A phenylalanine on one of the target's last strands lay at the heart of the site, in a hydrophobic patch that it shared with neighboring valines and that was bordered by polar and charged side chains. The target was a T9SS type A sorting domain-containing protein from Nitrosopumilales, possibly a single domain of it, and the binder was a 118-residue nanobody. All structures and binding outcomes here were computed, and none was measured in an experiment.

Target sequence: MRSRSAVIEAQFDNDKLILSGAVYKTLSFSEDLFIDIFDQRGNLVNEVALKDGASGHFSKVISQPFSPGVYVAQLEYHDLIVTDFFSVN

Starting nanobody: EVQLVESGGGLVQPGGSLRLSCAASDYTFSTYILGWYRQAPGKGREFVAAINYRGSTGYADSVKGRFTISRDNSKNTVYLQMNSLRAEDTAVYYCAAWLLRRGPYFYWGQGTQVTVSS

Co-folded model of the target and the binder:
């Protein structure tokens, strides 16, 4: 049973970060949703916009260099917080 | 206030196993990433493993396949099962809670010593 109005998955493969998921809650048309990427020390290393209140499913591909390590992808909007991990070797 | 209390450290032979526990205070449990870091003498503190509220996990490459992080939400407790221990796993192991909402704040336990020695 789901207690949150969104999910996020992060996969890193072949120097590409694939962010996918769903937002089940209707958002204001004027609000962007953001996915923040943190390294394992807690530093923000990127922020990805989801345009036009991305209610429904989303998939984003990020091609950027990442240092080896474990990262957190976080989707936050008001009280809505969902996260996933990805690893860069 | 976040409080983290570790237990389960000790002396073990190479190839042995230990299970660490970290009891966390429960009022902010669902917003924290919980995990383990370790610090060997004369070295910096190193990431080991982390788990989020949903059960997704991340592991340092040096422990993948040997260590398993898990979580019991009914007890607000995180575990680190350590198998196939090696001398290089010797360190003080710290439970950590990572507060994401207000920036990258870490809360730390007092640490538990793990010694792997033949």
């Amino acid at each position: 049973m789901r207690s949150r109005s969104a999910v996020i998955e992060a996969q890193f493969d072949n120097d590409k970060l694939i962010l996918s998921g769903a937002v089940y809650k209707t958002l204001s048309f004027s609000e962007d949703l953001f996915i923040d990427i943190f390294d394992q020390r807690g530093n923000l290393v990127n922020e990805v916009a989801l345009k036009d209140g991305a209610s429904g499913h989303f998939s984003k591909v990020i091609s950027q260099p990442f240092s080896p390590g474990v990262y957190v992808a976080q989707l936050e909007y008001h009280d809505l917080i969902v996260t996933d991990f990805f690893s860069v070797n | 206030e976040v409080q983290l209390v570790e237990s389960g450290g000790g002396l073990v032979q190479p190839g042995g196993s230990l299970r660490l526990s970290c009891a966390a205070s429960d009022y902010t449990f669902s917003t924290y990433i919980l995990g383990w870091y370790r610090q060997a003498p004369g070295k910096g503190r190193e990431f080991v493993a982390a788990i989020n509220y949903r059960g997704s996990t991340g592991y340092a490459d040096s422990v993948k396949g040997r260590f398993t992080i898990s979580r019991d939400n009914s007890k607000n407790t995180v575990y680190l099962q350590m198998n196939s221990l090696r001398a290089e796993d010797t360190a003080v192991y710290y439970c950590a809670a990572w507060l994401l909402r207000r920036g990258p704040y870490f809360y730390w336990g007092q640490g538990t010593q793990v010694t792997v020695s033949s």

Residues were numbered sequentially along each chain, without an antibody numbering scheme. In the starting model, the binder's Ile33, Ala50, Asn52 and Ser56 surrounded that phenylalanine, target Phe85. The binder's CDR3 reached across to target Arg41, Gly42, Val72 and Glu76, while framework residues Tyr37 and Phe47 met target Gln40. Every mutation was made in the nanobody, and each candidate was compared with the template, the best design up to that point.

The first candidate combined Asn52Arg in CDR2 with Pro104Lys in CDR3, and it was predicted to bind worse. Asn52 had hydrogen-bonded to both the backbone and the side chain of target Thr83 while resting against Phe85, and Pro104 had lain against target Gly42. The variant could not be placed reliably on the target. A long arginine may have been unable to reproduce the short-range bonds of asparagine, although the lysine could also have been responsible.

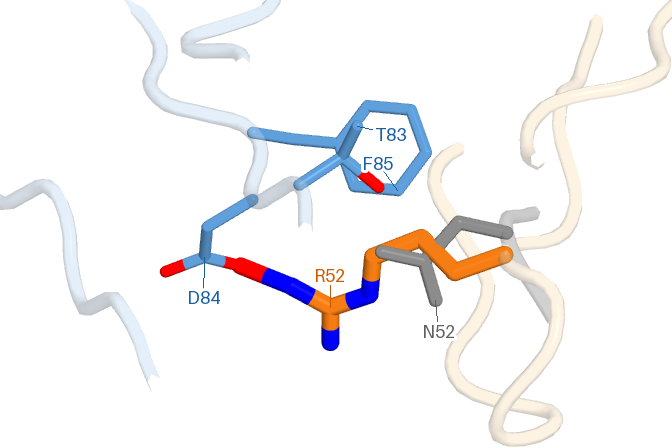
Asn52Arg is shown near target Thr83, Asp84 and Phe85, with the old side chain in gray, the new one in orange and target residues in blue. These views use one predicted model apiece and draw its polar contacts as dashes; the discussion ignores those that don't recur across predictions.

With Gly58Ala in CDR2 and Pro104Ala in CDR3, computed binding went up. Gly58 had only grazed target Val70 and Phe85, whereas the alanine settled against both, plausibly filling a small hydrophobic gap with its methyl group. Ala104 kept the proline's contact with target Gly42, and the binder's Ser56 lost a hydrogen bond to target Asp84. Neither mutation was tested alone, and both entered the template.

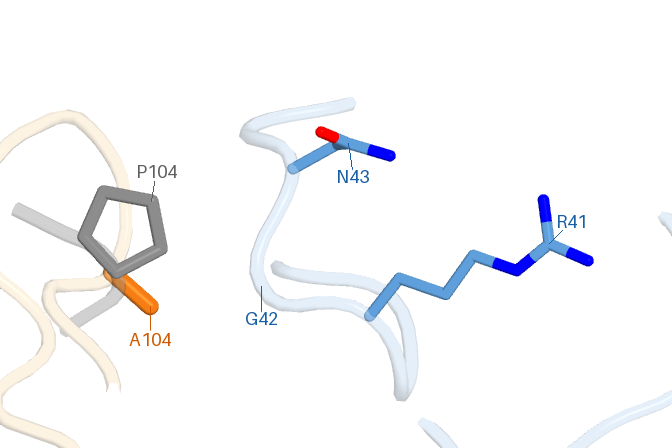
Pro104Ala is shown beside target Arg41, Gly42 and Asn43.

Gly103Arg, in CDR3, raised predicted affinity. The arginine, like the glycine before it, made only glancing contact with target Phe38, so the contacts did not explain the gain. Replacing a flexible glycine may have steadied the loop. Arg103 was carried forward.

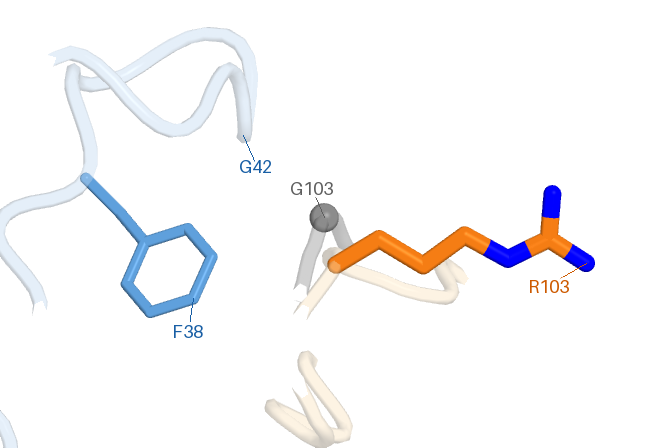
Gly103Arg is shown with target Phe38 and Gly42.

The next candidate carried Thr31Asp in CDR1 and Trp98Ile in CDR3, and its computed binding went up. Thr31 had no stable target contact in this template, while Asp31 formed a salt bridge with target Arg2. Trp98 had leaned on target Gln40 and Val72, and the smaller isoleucine had no lasting contact of its own. Elsewhere, the binder's Tyr53 gained contacts with target Arg4, Val82 and Thr83. The charge pair, or a slight resettling once the bulky indole was gone, might have accounted for the gain. Both mutations joined the template.

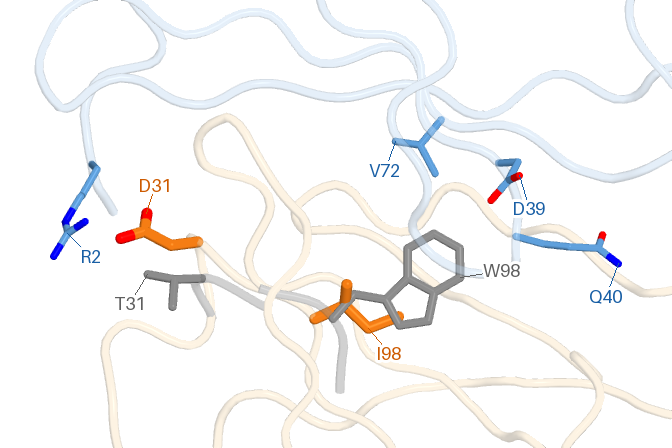
Trp98Ile and Thr31Asp are shown with target Arg2, Asp39, Gln40 and Val72.

Ile51Leu, in CDR2, left predicted affinity essentially unchanged, and the template was kept. Either isomer merely brushed target Phe85. The salt bridge between binder Asp31 and target Arg2 disappeared without evident cost, which suggested that it contributed little by itself.

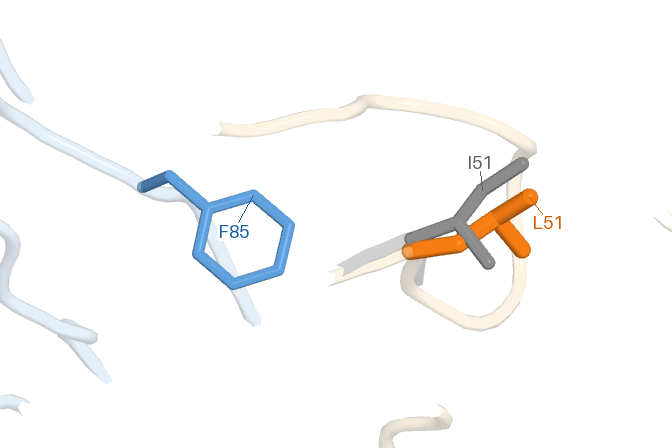
Ile51Leu is shown next to target Phe85.

When Leu100Val was introduced into CDR3, predicted affinity fell sharply. Leu100 had nestled against target Phe38, Val72 and Gln74, with a hydrogen bond from its backbone to Gln74. Valine retained contact with Phe38 and Gln74 but lost Val72 and the hydrogen bond. In CDR2, Tyr53 also parted from target Thr83, and Ser56 from Phe85. Valine is shorter and branches closer to the backbone, so it probably could not fill the same space with the loop in place.

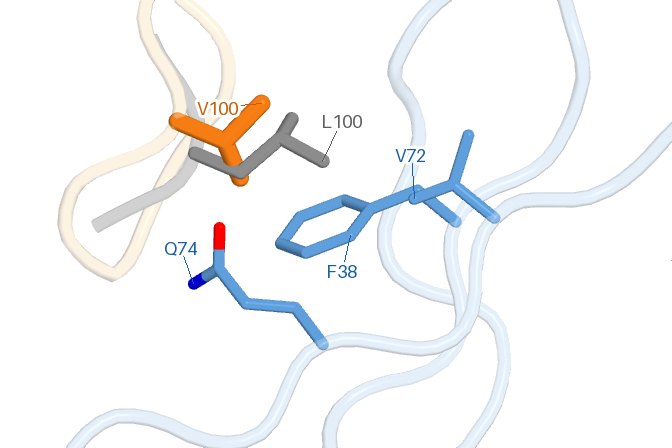
Leu100Val is shown among target Phe38, Val72 and Gln74.

The Leu100His candidate was predicted to bind far worse. No dependable binding arrangement emerged to set beside the leucine's contacts with target Phe38, Val72 and Gln74. A flat, polar imidazole was presumably a poor substitute for a branched hydrocarbon on this largely nonpolar surface.

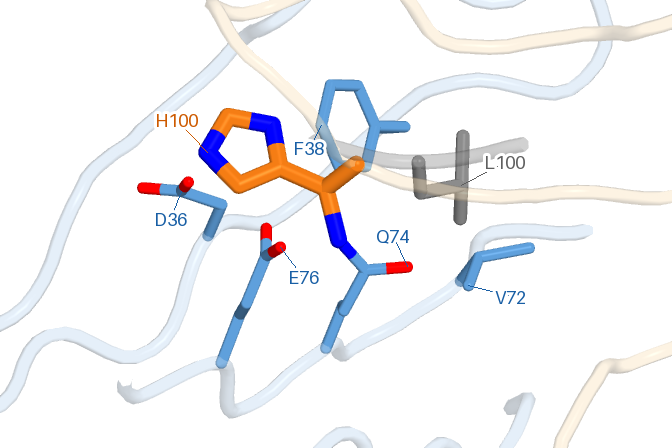
Leu100His is shown with target Asp36, Phe38, Val72, Gln74 and Glu76.

Arg101Leu and Phe106Trp, both in CDR3, together sent computed binding steeply down. Arg101 had formed a salt bridge with target Glu76 and lain along Ile81, while Phe106 had rested on target Arg41 and Gly42. The variant's position on the target was uncertain. Leucine could not supply the charge, and tryptophan may have been too large for its place against the loop, but the two effects could not be separated.

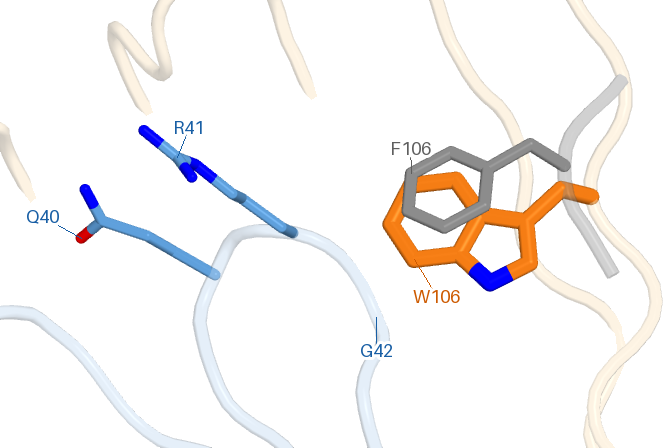
Phe106Trp is shown near target Gln40, Arg41 and Gly42, with the variant laid onto the earlier design's pose.

Ala50Gly with Ile51Arg, in CDR2, made no appreciable difference to computed binding and was not adopted. Removing the methyl group at position 50 reduced a close contact with target Phe85 to a marginal one, and the binder's Ser56 also lost its hold on that ring. Arg51 stayed as peripheral to Phe85 as isoleucine had been. Tolerance of so different a residue suggested that side chain 51 pointed away from the interface.

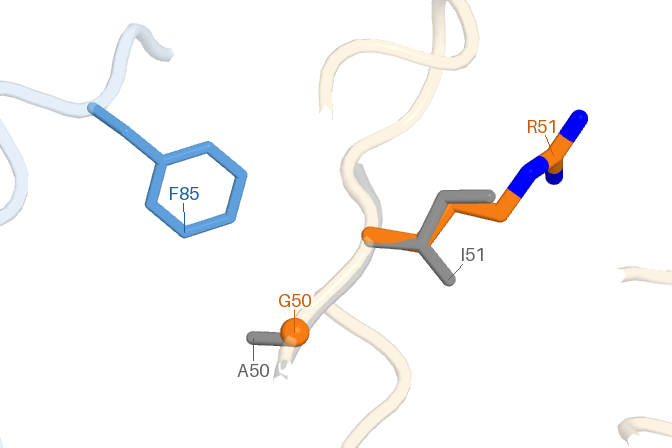
Ala50Gly and Ile51Arg are shown beside target Phe85.

For Ile33Val in CDR1 with Leu100Glu in CDR3, predicted affinity fell a long way. Ile33 had bridged target Val72, Thr83 and Phe85, adjoining the patch covered by Leu100, and the variant yielded no trustworthy model of the complex. A carboxylate against target Phe38 and Val72 would be costly to bury, in keeping with the other losses at position 100. The effect of shortening Ile33 remained unknown.

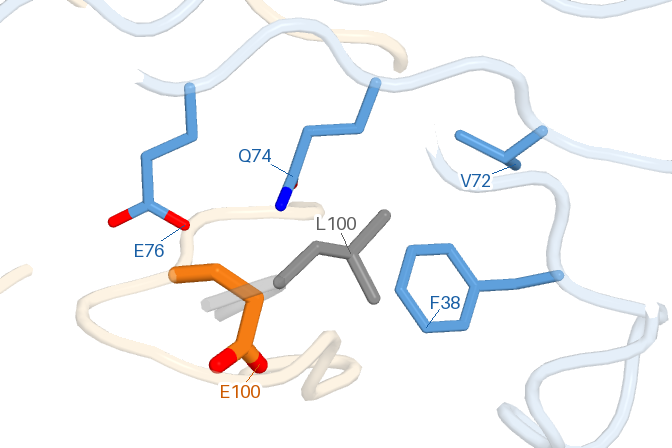
Leu100Glu is shown with target Phe38, Val72, Gln74 and Glu76.

Arg102Ile, in CDR3, lowered computed binding markedly. Arg102 had only skimmed target Asp36, Phe38 and Leu44, yet without it the binder found no well-defined placement. Those slight contacts did not account for so large a loss. The arginine may have offered longer-range attraction to acidic target residues such as Asp36, or the branched isoleucine may have distorted the loop.

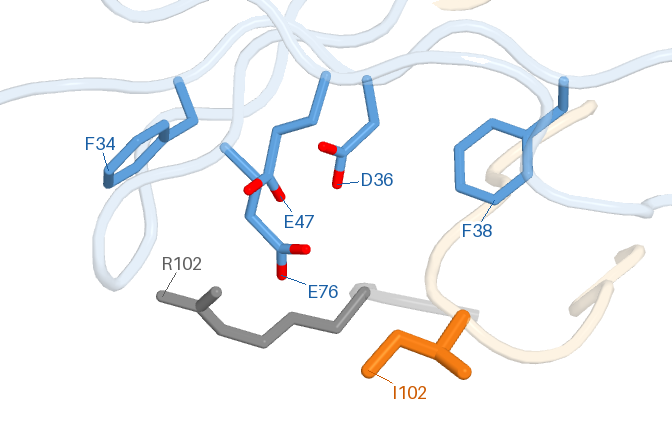
Arg102Ile is shown with target Phe34, Asp36, Phe38, Glu47 and Glu76.

With Leu100Arg, the nanobody was predicted to bind much worse. The leucine's seat on target Phe38, Val72 and Gln74 gave way to an unresolved binding mode. Since a smaller, an aromatic and now a long basic side chain had each fared badly there, the position appeared to need both the shape and the hydrophobicity of leucine.

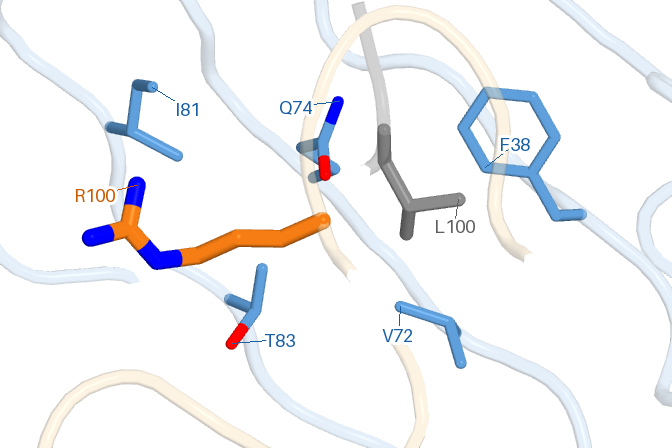
Leu100Arg is shown with target Phe38, Val72, Gln74, Ile81 and Thr83.

Predicted affinity held about level with Ile51Val and Arg54Met in CDR2, and the template stood. Val51, like isoleucine, scarcely reached target Phe85. Arg54 had made a salt bridge with target Asp84 and a hydrogen bond to the backbone of Ile8, both of which methionine exchanged for contact with target Arg4. The binder's Tyr53 also drew away from target Val82 and Thr83. The new contact may have offset these losses, or the polar bonds may have been worth little where water could compete for them.

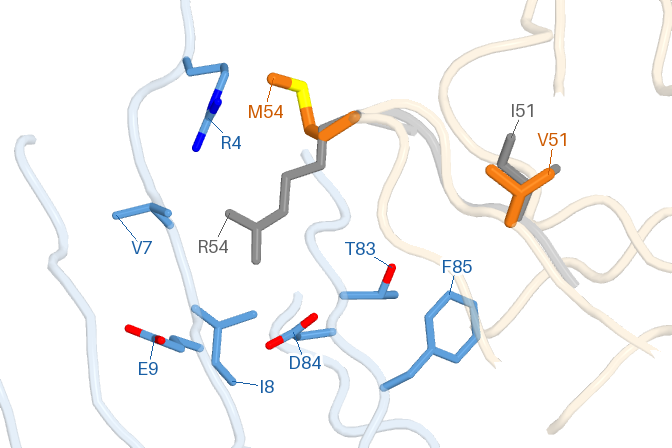
Arg54Met and Ile51Val are shown with target Arg4, Val7, Ile8, Glu9, Thr83, Asp84 and Phe85.

Ser30Gly in CDR1 and Ser56Gly in CDR2 gave computed binding similar to the template's and were not retained. Position 30 lost a faint contact with target Arg2, and position 56 went from lying against target Phe85 to just brushing it. The binder's Tyr53 lost its contacts with target Arg4, Val82 and Thr83 as well. None of these interactions therefore seemed essential.

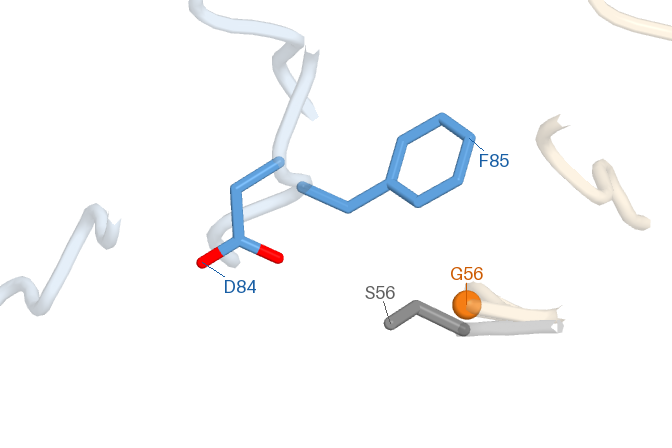
Ser56Gly is shown beside target Asp84 and Phe85.

After Ala58His and Tyr59Met were made in CDR2, computed binding went down substantially. Ala58 had fitted against target Val70 and Phe85, whereas Tyr59 had been at the fringe of Val70. No convincing complex was obtained for the variant. A histidine ring may have overfilled a space suited to a methyl group, though a contribution from the methionine could not be excluded.

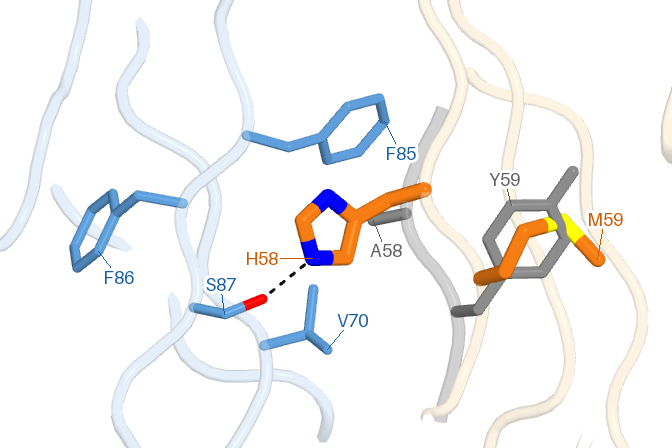
Ala58His and Tyr59Met are shown with target Val70, Phe85, Phe86 and Ser87.

Arg103Gly paired with Phe106Leu in CDR3 produced a large fall in predicted affinity. Arg103 had made only light contact with target Phe38, Phe106 had covered target Arg41 and Gly42, and the variant's docking was indeterminate. The return to glycine undid an earlier gain. Because earlier designs with Gly103 had still docked, losing the flat ring at position 106 may have added to the damage.

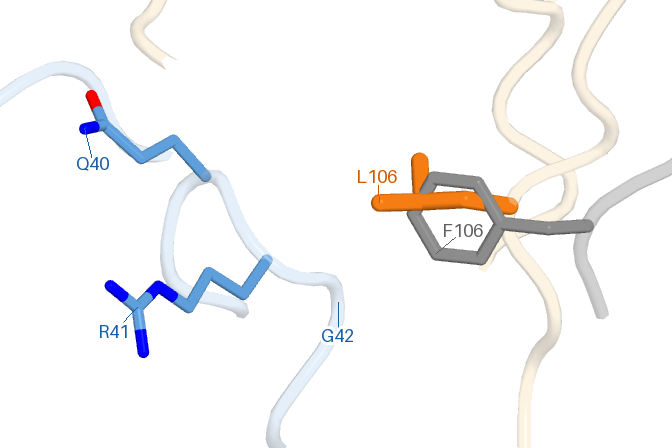
Phe106Leu is shown near target Gln40, Arg41 and Gly42.

A candidate bearing Ala50Leu in CDR2 and Arg101Thr in CDR3 was predicted to bind worse. Leu50 maintained the alanine's contact with target Phe85. Thr101 hydrogen-bonded to target Glu76 but gave up the salt bridge and the contact with Ile81, and the binder's Tyr53 lost touch with target Thr83. A short neutral side chain probably replaced arginine only in part, although crowding by Leu50 was also possible.

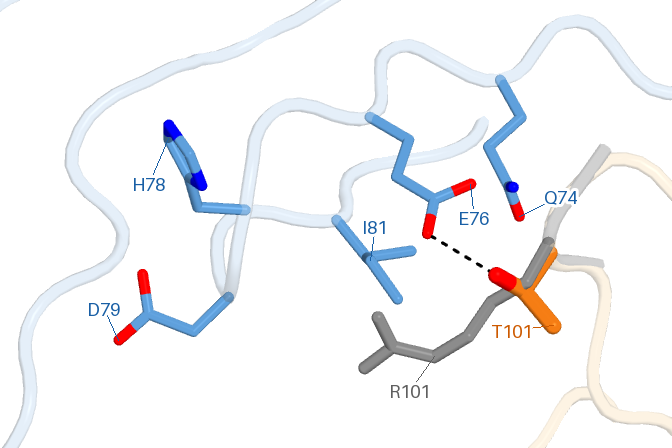
Arg101Thr is shown with target Gln74, Glu76, His78, Asp79 and Ile81.

Arg54Asn and Ala58Asp, both in CDR2, brought computed binding far down. Neither new residue held a stable contact, so the bonds to target Ile8 and Asp84 were lost along with the fit against Val70 and Phe85. The binder's Asp31, Tyr53 and Ser56 also separated from target Arg2, Arg4 and Phe85, respectively. Since Arg54 had been replaced before without a net penalty, a charge at the hydrophobic patch was the likelier cause, though this was not tested alone.

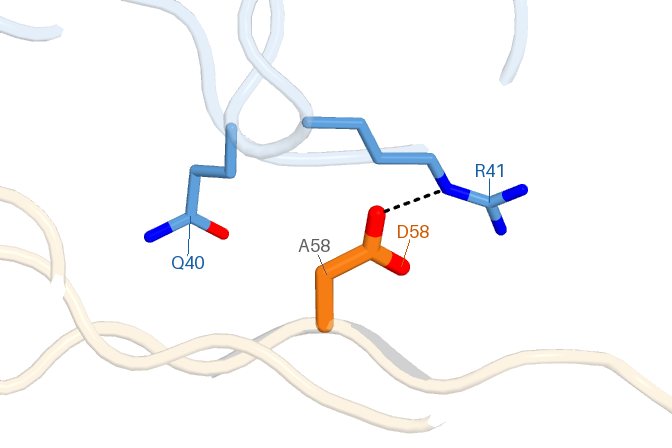
Ala58Asp is shown with target Gln40 and Arg41, with the old binder laid onto the new pose.

The best design overall was the template that carried Thr31Asp, Gly58Ala, Trp98Ile, Gly103Arg and Pro104Ala. It was predicted to bind far better than the starting nanobody, and its interface was modelled with confidence.

Final nanobody: EVQLVESGGGLVQPGGSLRLSCAASDYTFSDYILGWYRQAPGKGREFVAAINYRGSTAYADSVKGRFTISRDNSKNTVYLQMNSLRAEDTAVYYCAAILLRRRAYFYWGQGTQVTVSS

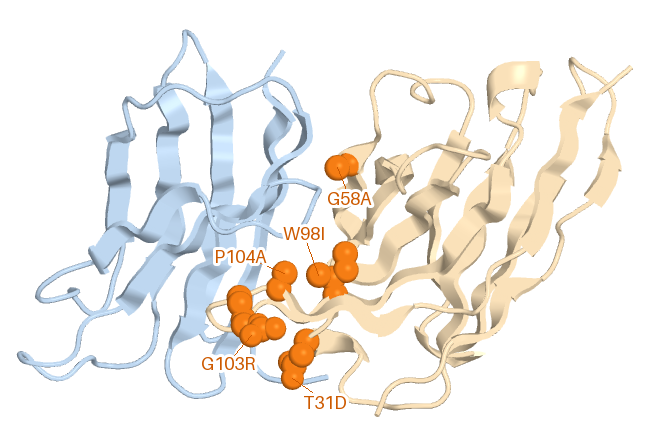
The whole final complex is shown with the target in pale blue, the binder in pale orange and the side chains that differ from the start as orange spheres.

Taken together, the predictions favored a binder that covered the target's hydrophobic strand surface with closely fitted side chains. The clearest preference was for leucine at binder position 100, against target Phe38, Val72 and Gln74. Single mutations also supported arginine at binder positions 102 and 103, despite their slight direct contacts. Evidence from paired mutations pointed to alanine at 58 against target Val70 and Phe85, arginine at 101 opposite target Glu76, phenylalanine at 106 over target Arg41 and Gly42, and asparagine at 52 beside target Thr83. Binder Ile33 lay within the same interface, and Asp31, Ile98 and Ala104 accompanied gains without being individually established.

Binder position 51 accepted varied side chains, and positions 30, 50, 54 and 56 each tolerated a substitution in at least one pairing. The predictions argued against shortening Leu100 or making it polar, placing bulk or charge at position 58, removing the CDR3 arginines, and exchanging Phe106 for a larger ring or an aliphatic side chain.